# Designing an antibody against a DUF2442 domain

The target is a bacterial DUF2442 domain-containing protein.

Target sequence (residues written without a prefix): MLKVKNVIANDDYTLFVELSDGRSGIFDVKPYLEKGVFTQLQDLSYFKQVKPFFCGIVWPNEQDLSADTLVHGLKQVKAA

Starting antibody Fv (heavy chain H: and light chain L:, each numbered sequentially): VH: QVQLQQSGPELVKPGASVKISCKASGYDLAEYWTNWVKQRPGQGLEWIGRILPLYGYINYSEKFKGKATLTADKSSSTAYMHLSSLTSVDSAVYFCARPQEDDGGRVYLGYWGQGTSVTVSS VL: DILLTQSPAILSVSPGERVSLSCRASQSVDNALHWYQQRTNGSPRPLIKYATQSVSGIPSRFSGSGSGTDFTLNINSVESEDIADYFCQQDSDVIYTFGAGTKLELK

Predicted complex (target, then binder):
């Protein structure tokens, strides 16, 4: 089962993501910022409260993205 | 020809500080995590933390928060670990290490420096 | 932190013997468990990655097995050059940990 090992929010509304299978990279959240419950992420200090949650990531008010969603949009980088 | 070259042995007095260097060659230091590991004489390995200079990310083992500070200088291709308020338990060999990727993009600690001995003498 | 417990602490063997070194994790690390060899005064050298996969250039007498919480490093015919300390390490979590090691000695 693919899990998120680590997530770090950047000031430009991107996430550094490390997955349980060793893949890592940058995921761009900007396309989500106009979508429903995700509009709260536009507050940068709120955006930075993201944490890993089992098979994905979650923000405090339960906005979430799955590990599968993250890996689909992940631009792999030599960060690991 | 990835290489990690560490600074030489340190002999210091209790209460002092030391800064250990890890010079990277054969790769861009900014793009990779540099891990730091402690080994007391005759003992096992303890992970201290890691730094990813490109984004400024740092993780510390809870045990080493307040003891170790990780930095990097991209222009000199050198990672640093500063150890403060030294006592006898800080006498150890300290290693830097870099991840190595396999064909699937997964990683393990494949590259290691030669170690830096720190001795805290009374 | 995820605790890795290695056993035995010291293993005395004769050349040619088959040995097994144990590493047990306090919680599942899936396959994110790696084995390292450290000779006296040397740096750690990776042997087995992801529990079961041989690192390039490592002799075929080294093999790894296990997943989840129970892991084994096998050396199927010990040679004198294998006298060293052996450590497991997990990177399932962002906070890495090592086991305390197994010292392999000649009888």
């Amino acid at each position: 089962m693919l899990k998120v090992k680590n997530v770090i929010a950047n000031d430009d509304y991107t996430l550094f993501v490390e997955l349980s299978d060793g893949r890592s990279g940058i995921f761009d959240v900007k396309p989500y910022l106009e979508k429903g419950v995700f509009t709260q992420l536009q507050d940068l200090s709120y955006f930075k409260q993201v944490k890993p949650f089992f098979c994905g990531i979650v923000w405090p008010n339960e906005q979430d993205l799955s590990a599968d969603t993250l890996v689909h949009g992940l631009k792999q980088v030599k960060a690991a | 020809q990835v290489q990690l070259q560490q600074s030489g042995p340190e002999l210091v007095k209790p209460g002092a500080s030391v800064k250990i260097s890890c010079k990277a060659s054969g790769y861009d230091l900014a793009e990779y995590w540099t891990n730091w590991v402690k080994q007391r004489p005759g003992q096992g390995l303890e992970w201290i933390g890691r730094i990813l200079p490109l984004y400024g990310y740092i993780n510390y083992s809870e045990k080493f928060k307040g003891k170790a500070t990780l930095t990097a200088d991209k222009s000199s291709s050198t990672a640093y670990m500063h150890l403060s308020s030294l006592t006898s338990v800080d006498s150890a060999v300290y290693f830097c290490a870099r991840p190595q990727e396999d064909d699937g993009g997964r990683v393990y600690l494949g590259y290691w420096g030669q170690g830096t001995s720190v001795t805290v003498s009374s | 932190d995820i605790l890795l417990t290695q056993s035995p602490a010291i293993l005395s063997v004769s050349p040619g013997e088959r040995v097994s070194l144990s590493c047990r994790a306090s919680q599942s690390v899936d396959n994110a468990l790696h084995w390292y060899q450290q000779r006296t005064n040397g740096s750690p050298r990776p042997l087995i990655k992801y529990a079961t996969q041989s690192v390039s250039g490592i002799p075929s007498r080294f093999s790894g097995s296990g997943s989840g919480t129970d892991f084994t490093l096998n050396i199927n015919s010990v040679e004198s050059e294998d006298i060293a300390d052996y450590f497991c390490q997990q990177d399932s979590d962002v906070i890495y940990t090592f086991g305390a090691g197994t010292k392999l000695e000649l009888k």

Structures and outcomes alike are computed rather than measured, with each mutation's effect inferred from how a structure predictor scores the interface.

## Mutant 1

Problem: What do H:Y55→L and L:S92→F do to the starting design, our first baseline?

Solution: Predicted binding is about unchanged, so the baseline stays. In CDR-H2, the smaller leucine gives up tyrosine's packing on I26 and only grazes F16. In CDR-L3, phenylalanine packs against K3 and S20, where serine merely brushed K5. Loss and gain may cancel.

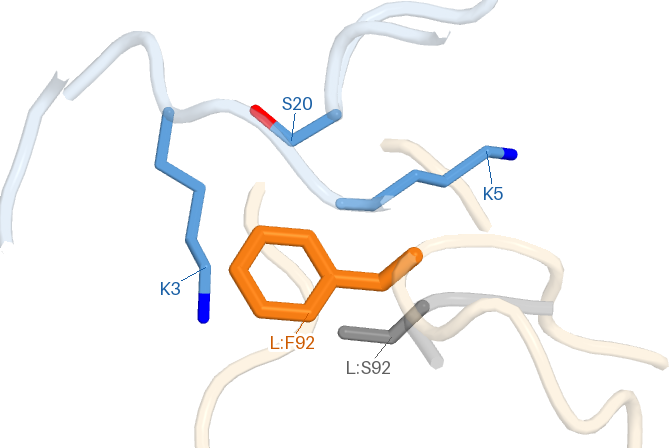
L:S92→F near K3, K5 and S20, with the old side chain gray, the new one orange and target residues blue. Only one of the repeated predictions is pictured each time, with dashes for its possible hydrogen bonds; some don't hold up in repeat predictions, and the text doesn't count them.

## Mutant 2

Problem: How does the design fare with H:G105→Y and L:A32→Y?

Solution: It is a better predicted binder and becomes the baseline. In CDR-H3, H:Y105 packs on D21 and R23, a stretch glycine hardly reached. In CDR-L1, L:Y32 packs on and hydrogen-bonds to S20, whereas alanine had no steady partner. Both plausibly fill empty space. Elsewhere, a few packing contacts go, while hydrogen bonds form from H:E31 to the A79 backbone and from H:W33 to E18.

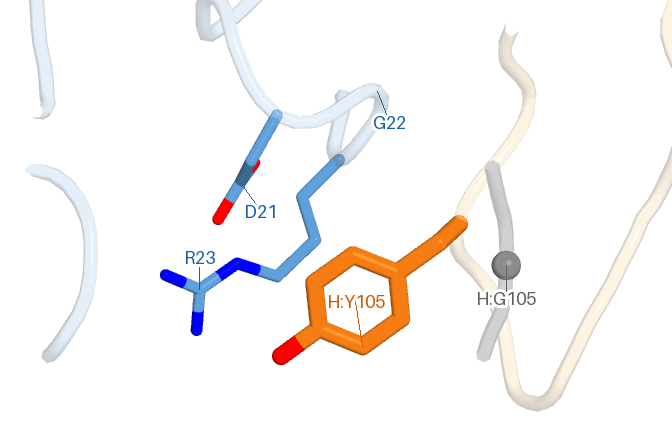
H:G105→Y beside D21, G22 and R23.

## Mutant 3

Problem: What follows from H:G104→E with L:D30→W?

Solution: The mutant is far inferior by the score and is dropped. The model cannot place it reliably, so only the old contacts offer clues. Tryptophan cannot reproduce the salt bridge from L:D30 to K3, and glutamate may crowd the spot where H:G104 skims G22, R23 and Q76.

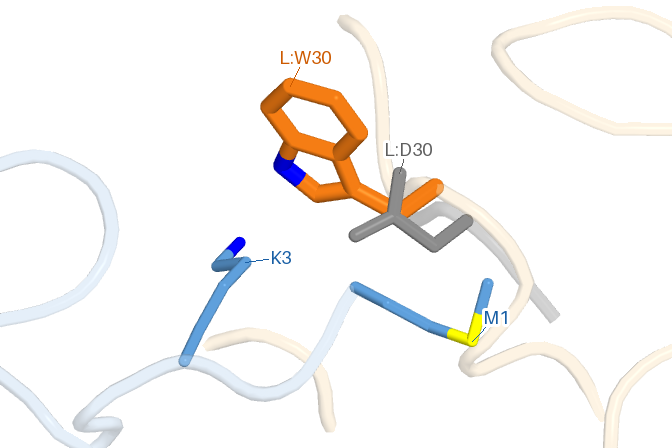
L:D30→W near M1 and K3.

## Mutant 4

Problem: What happens when CDR-H2 takes H:L52→P and H:Y57→M?

Solution: Much weaker binding is expected, and no dependable complex emerges. Both original residues pack on F16, and H:Y57 also covers I8 and hydrogen-bonds to N10. Methionine lacks the ring and hydroxyl, while proline may distort the loop.

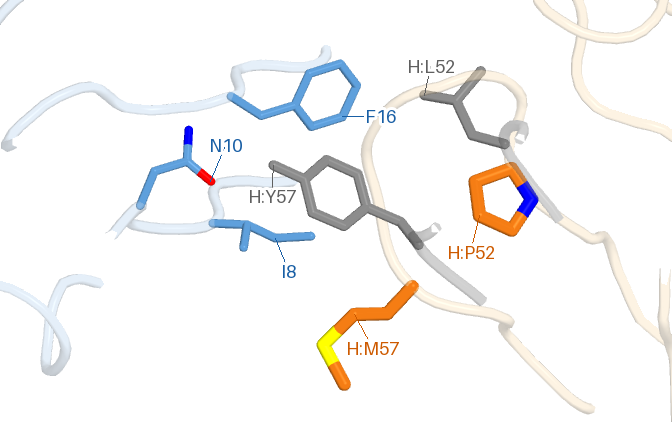
H:Y57→M and H:L52→P with I8, N10 and F16.

## Mutant 5

Problem: How do H:E31→M and L:S92→Y compare with the baseline?

Solution: They make a poorer predicted binder and are not kept. In CDR-H1, methionine loses glutamate's packing on K78 and its hydrogen bond to the A79 backbone, and H:L54 loses V77 and A79. L:Y92 reaches K3 and S20, as phenylalanine did in mutant 1, so H:M31 is the likelier cause.

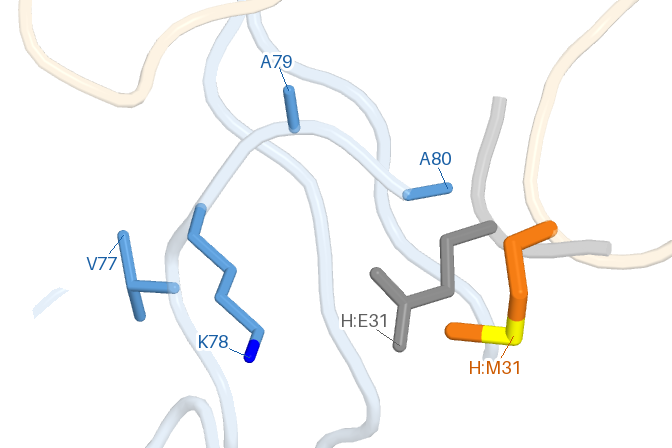
H:E31→M beside V77, K78, A79 and A80.

## Mutant 6

Problem: What is the effect of H:W33→F, H:Y105→K and H:G110→A?

Solution: This mutant is superior by the score, and all three mutations are carried forward. H:F33 still packs on F16 but gives up tryptophan's contacts with E18. H:K105 keeps the packing on D21 and R23, and its positive charge may suit the acidic D21. H:110 has no steady target contact either way. No single mutation can be credited.

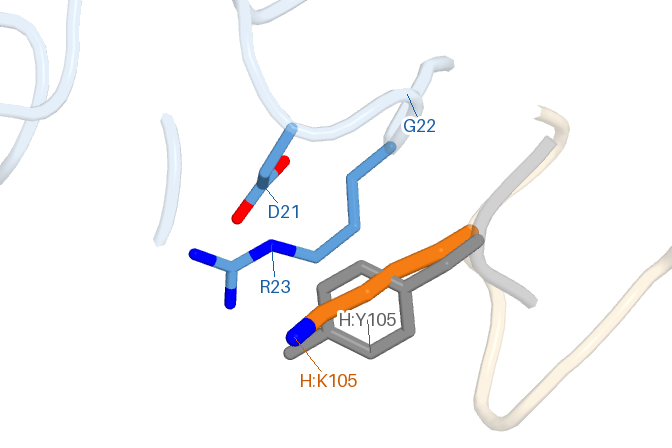
H:Y105→K beside D21, G22 and R23.

## Mutant 7

Problem: Where do H:Y55→E and L:D93→E leave the design?

Solution: It is expected to be a weaker binder, so the baseline holds. H:Y55 spans I26 and V77, but glutamate keeps only V77, and its charge probably suits these nonpolar residues poorly. L:93 just brushes K5, before and after.

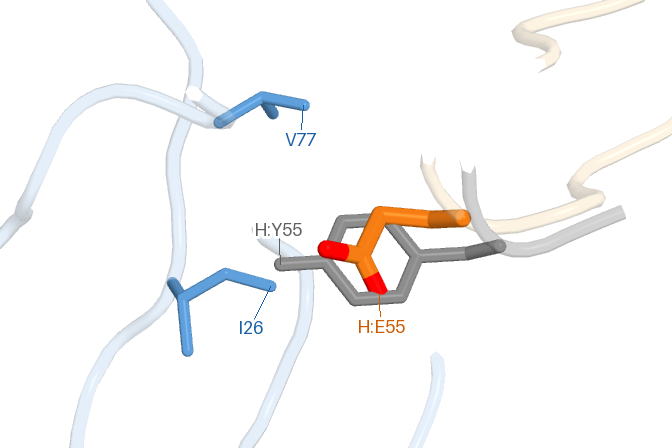
H:Y55→E with I26 and V77.

## Mutant 8

Problem: What comes of H:L54→Y with H:K105→A?

Solution: The result is a far poorer predicted binder, and it is discarded. H:Y54 adds K78 to leucine's contacts with V77 and A79, but H:A105 reaches only G22 in place of D21 and R23. Losing lysine's length and charge may outweigh the added contact, or tyrosine may fit awkwardly.

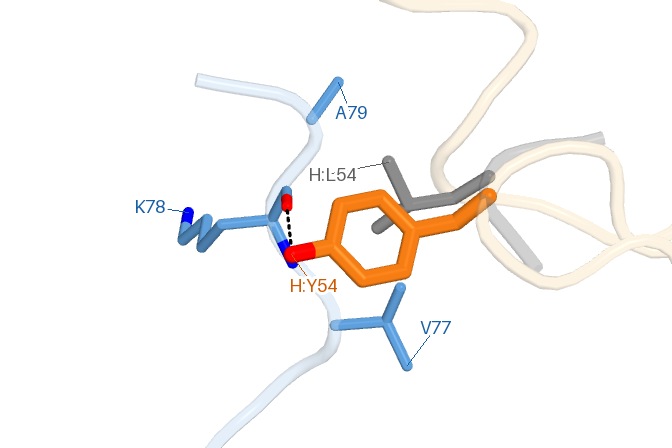
H:L54→Y beside V77, K78 and A79.

## Mutant 9

Problem: How does the design respond to H:P99→M and L:D93→G?

Solution: Stronger binding is expected, making this the new baseline. Direct contacts do not explain it: H:99 has no steady partner, and L:93 still only grazes K5. Removing a proline and adding a glycine may let the CDR3 loops settle differently. H:E31 gains V77 and H:K105 gains G22, while L:V94 loses K5.

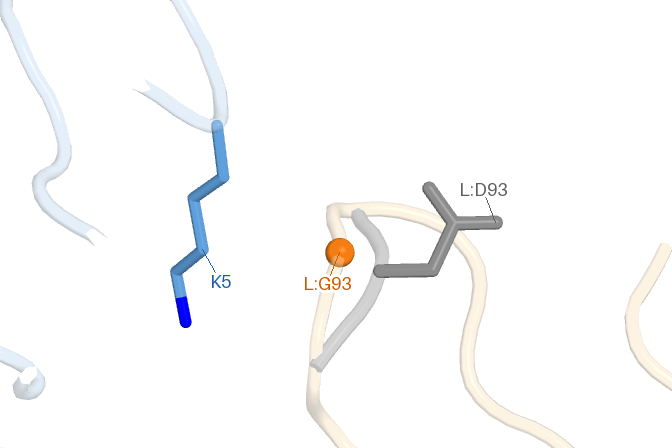
L:D93→G near K5.

## Mutant 10

Problem: What do H:R106→H and L:V94→D do?

Solution: By the score, the mutant is far inferior and is set aside. H:106 keeps its backbone hydrogen bond to G22, and L:94 still packs on N6. H:L54 loses A79, but the contacts hardly explain so large a drop. Aspartate may be costly to bury where valine sat.

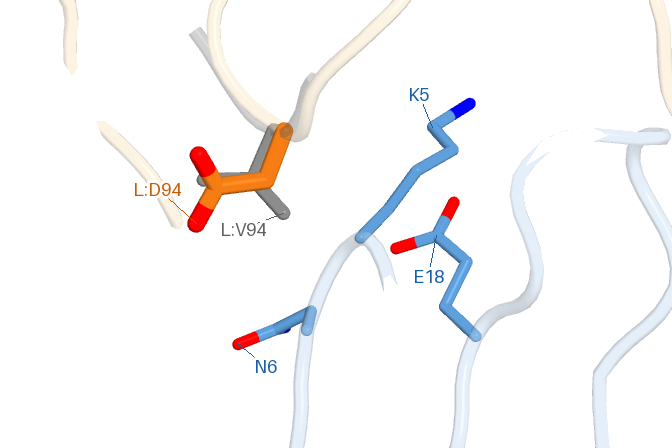
L:V94→D with K5, N6 and E18.

## Mutant 11

Problem: How do H:E31→Q, H:L54→N and H:Y55→L fare together?

Solution: They give a much poorer predicted binder, with no trustworthy pose. All three original residues contact the V77–A79 loop. Glutamine removes a negative charge near K78, and asparagine puts a polar group where leucine met A79. H:Y55→L appeared in mutant 1 without net harm, which points tentatively to the other two.

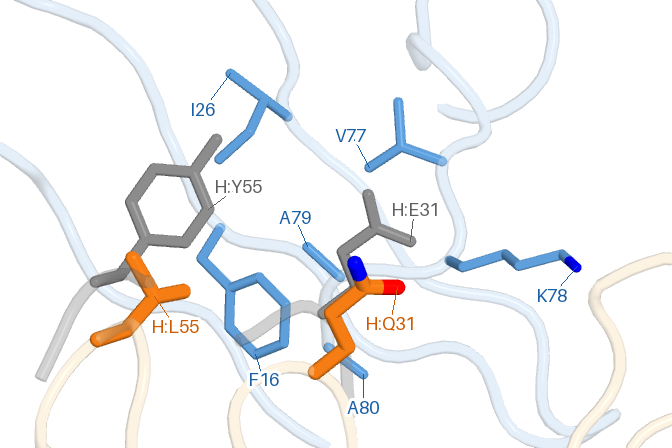
H:E31→Q and H:Y55→L with F16, I26 and V77 to A80.

## Mutant 12

Problem: What results from H:E31→R and H:R50→H?

Solution: Binding is expected to be far weaker, and the antibody's position is uncertain. Arginine at H:31 would bring positive charge toward K78. Histidine, short and mostly neutral, is unlikely to preserve the salt bridge from H:R50 to E18.

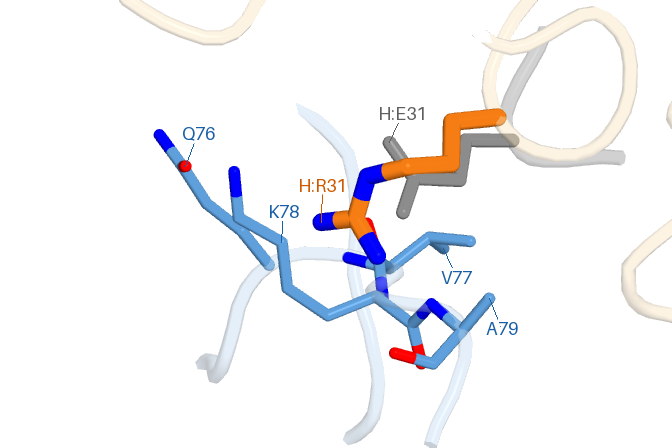
H:E31→R near Q76 to A79, with the mutant overlaid on the baseline's pose.

## Mutant 13

Problem: What changes with H:F33→V and H:G104→Y?

Solution: This mutant is greatly inferior by the score and has no reliable pose. Valine may be too short to replace the ring against F16. Tyrosine may not fit where glycine lies close to G22, R23, S24 and Q76.

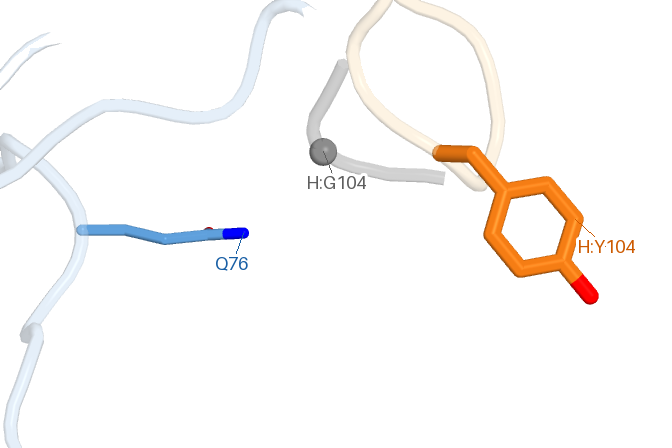
H:G104→Y near Q76, with the mutant overlaid on the baseline's pose.

## Mutant 14

Problem: What is the outcome of H:G104→V, L:Y32→F and L:G93→E?

Solution: Predicted binding falls sharply, leaving no credible complex. Phenylalanine lacks the hydroxyl with which L:Y32 can hydrogen-bond to the S20 backbone, and L:E93 restores an acid near K5. All three replacements of H:G104 accompany large losses, suggesting a need for glycine's size or flexibility, though none is tested alone.

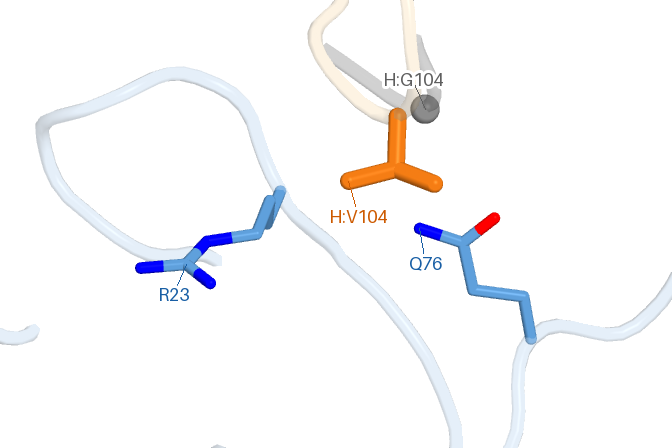
H:G104→V beside R23 and Q76.

## Mutant 15

Problem: How does the design do with H:L54→G and H:K105→G?

Solution: A much weaker binder is expected, and its placement is unresolved. The mutations remove the side chains that pack on A79 and on D21, G22 and R23. Two new glycines may also loosen the loops.

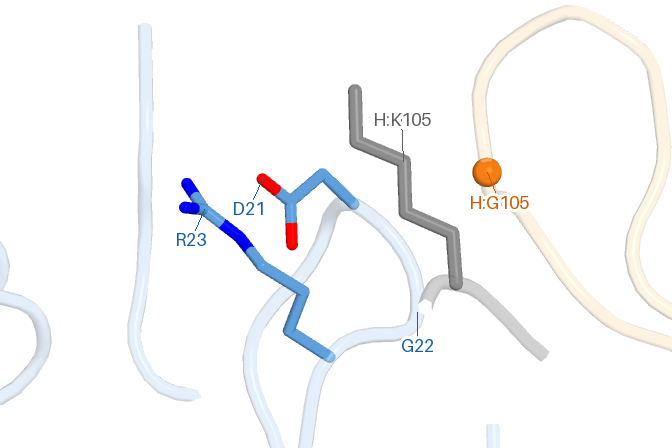
H:K105→G beside D21, G22 and R23.

## Mutant 16

Problem: What follows from H:E31→G with H:K105→Y?

Solution: The pair is far inferior by the score, without a convincing pose. Tyrosine at H:105 packed on D21 and R23 in mutant 2, albeit in a different background. Suspicion therefore falls more on H:G31, which has no side chain to meet V77, K78 and A79.

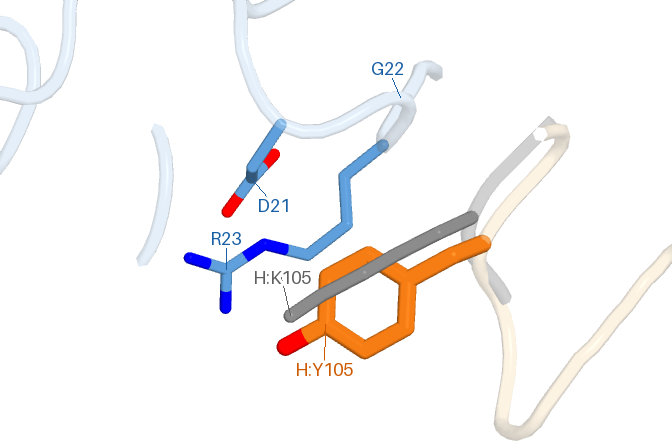
H:K105→Y beside D21, G22 and R23.

## Mutant 17

Problem: What do H:Y57→F and L:Y32→F do?

Solution: The mutant is a far poorer predicted binder that cannot be placed with confidence. The rings remain, but both hydroxyls go, and presumably with them the hydrogen bonds to N10 and the S20 backbone. At least one hydroxyl seems important.

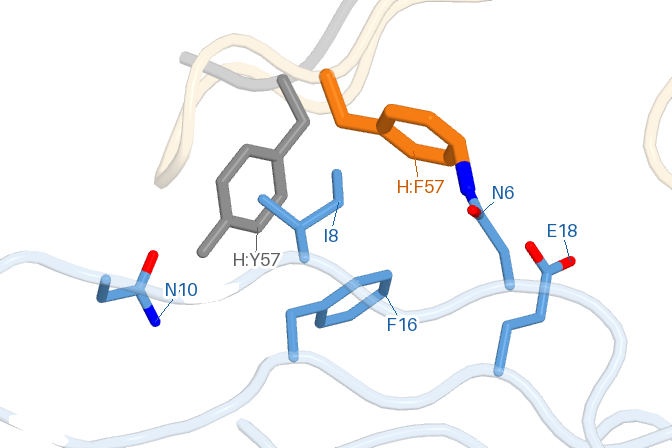
H:Y57→F with N6, I8, N10, F16 and E18.

## What this target wants

Mutant 9 is the best design overall, far superior to the start by the score and with a confidently modelled interface. It carries H:W33→F, H:P99→M, H:G105→K, H:G110→A, L:A32→Y and L:D93→G.

Final sequence: VH: QVQLQQSGPELVKPGASVKISCKASGYDLAEYFTNWVKQRPGQGLEWIGRILPLYGYINYSEKFKGKATLTADKSSSTAYMHLSSLTSVDSAVYFCARMQEDDGKRVYLAYWGQGTSVTVSS VL: DILLTQSPAILSVSPGERVSLSCRASQSVDNYLHWYQQRTNGSPRPLIKYATQSVSGIPSRFSGSGSGTDFTLNINSVESEDIADYFCQQDSGVIYTFGAGTKLELK

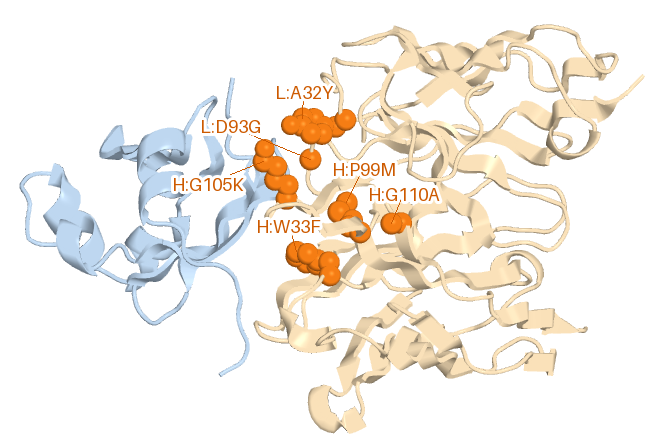
The final complex, with the target pale blue, the binder pale orange and side chains that differ from the start as orange spheres.

Every mutant combines mutations, so single-position preferences remain inferences. On the target's strands, the predictions favor aromatic or nonpolar cover for F16 from H:F33, H:L52 and H:Y57, with the last also bonding to N10. H:R50 pairs with E18, L:V94 rests on N6, and L:D91 makes a backbone hydrogen bond with K5.

Along S20–R23, they favor tyrosine at L:32 and a long side chain, preferably lysine, at H:105, flanked by H:G104 and H:R106. Along V77–A79, they favor glutamate at H:31, leucine at H:54 and tyrosine at H:55, which also reaches I26.

They argue against enlarging H:104, shortening H:105, replacing H:E31, putting acids at H:55 or L:94, and removing the hydroxyls of H:Y57 and L:Y32.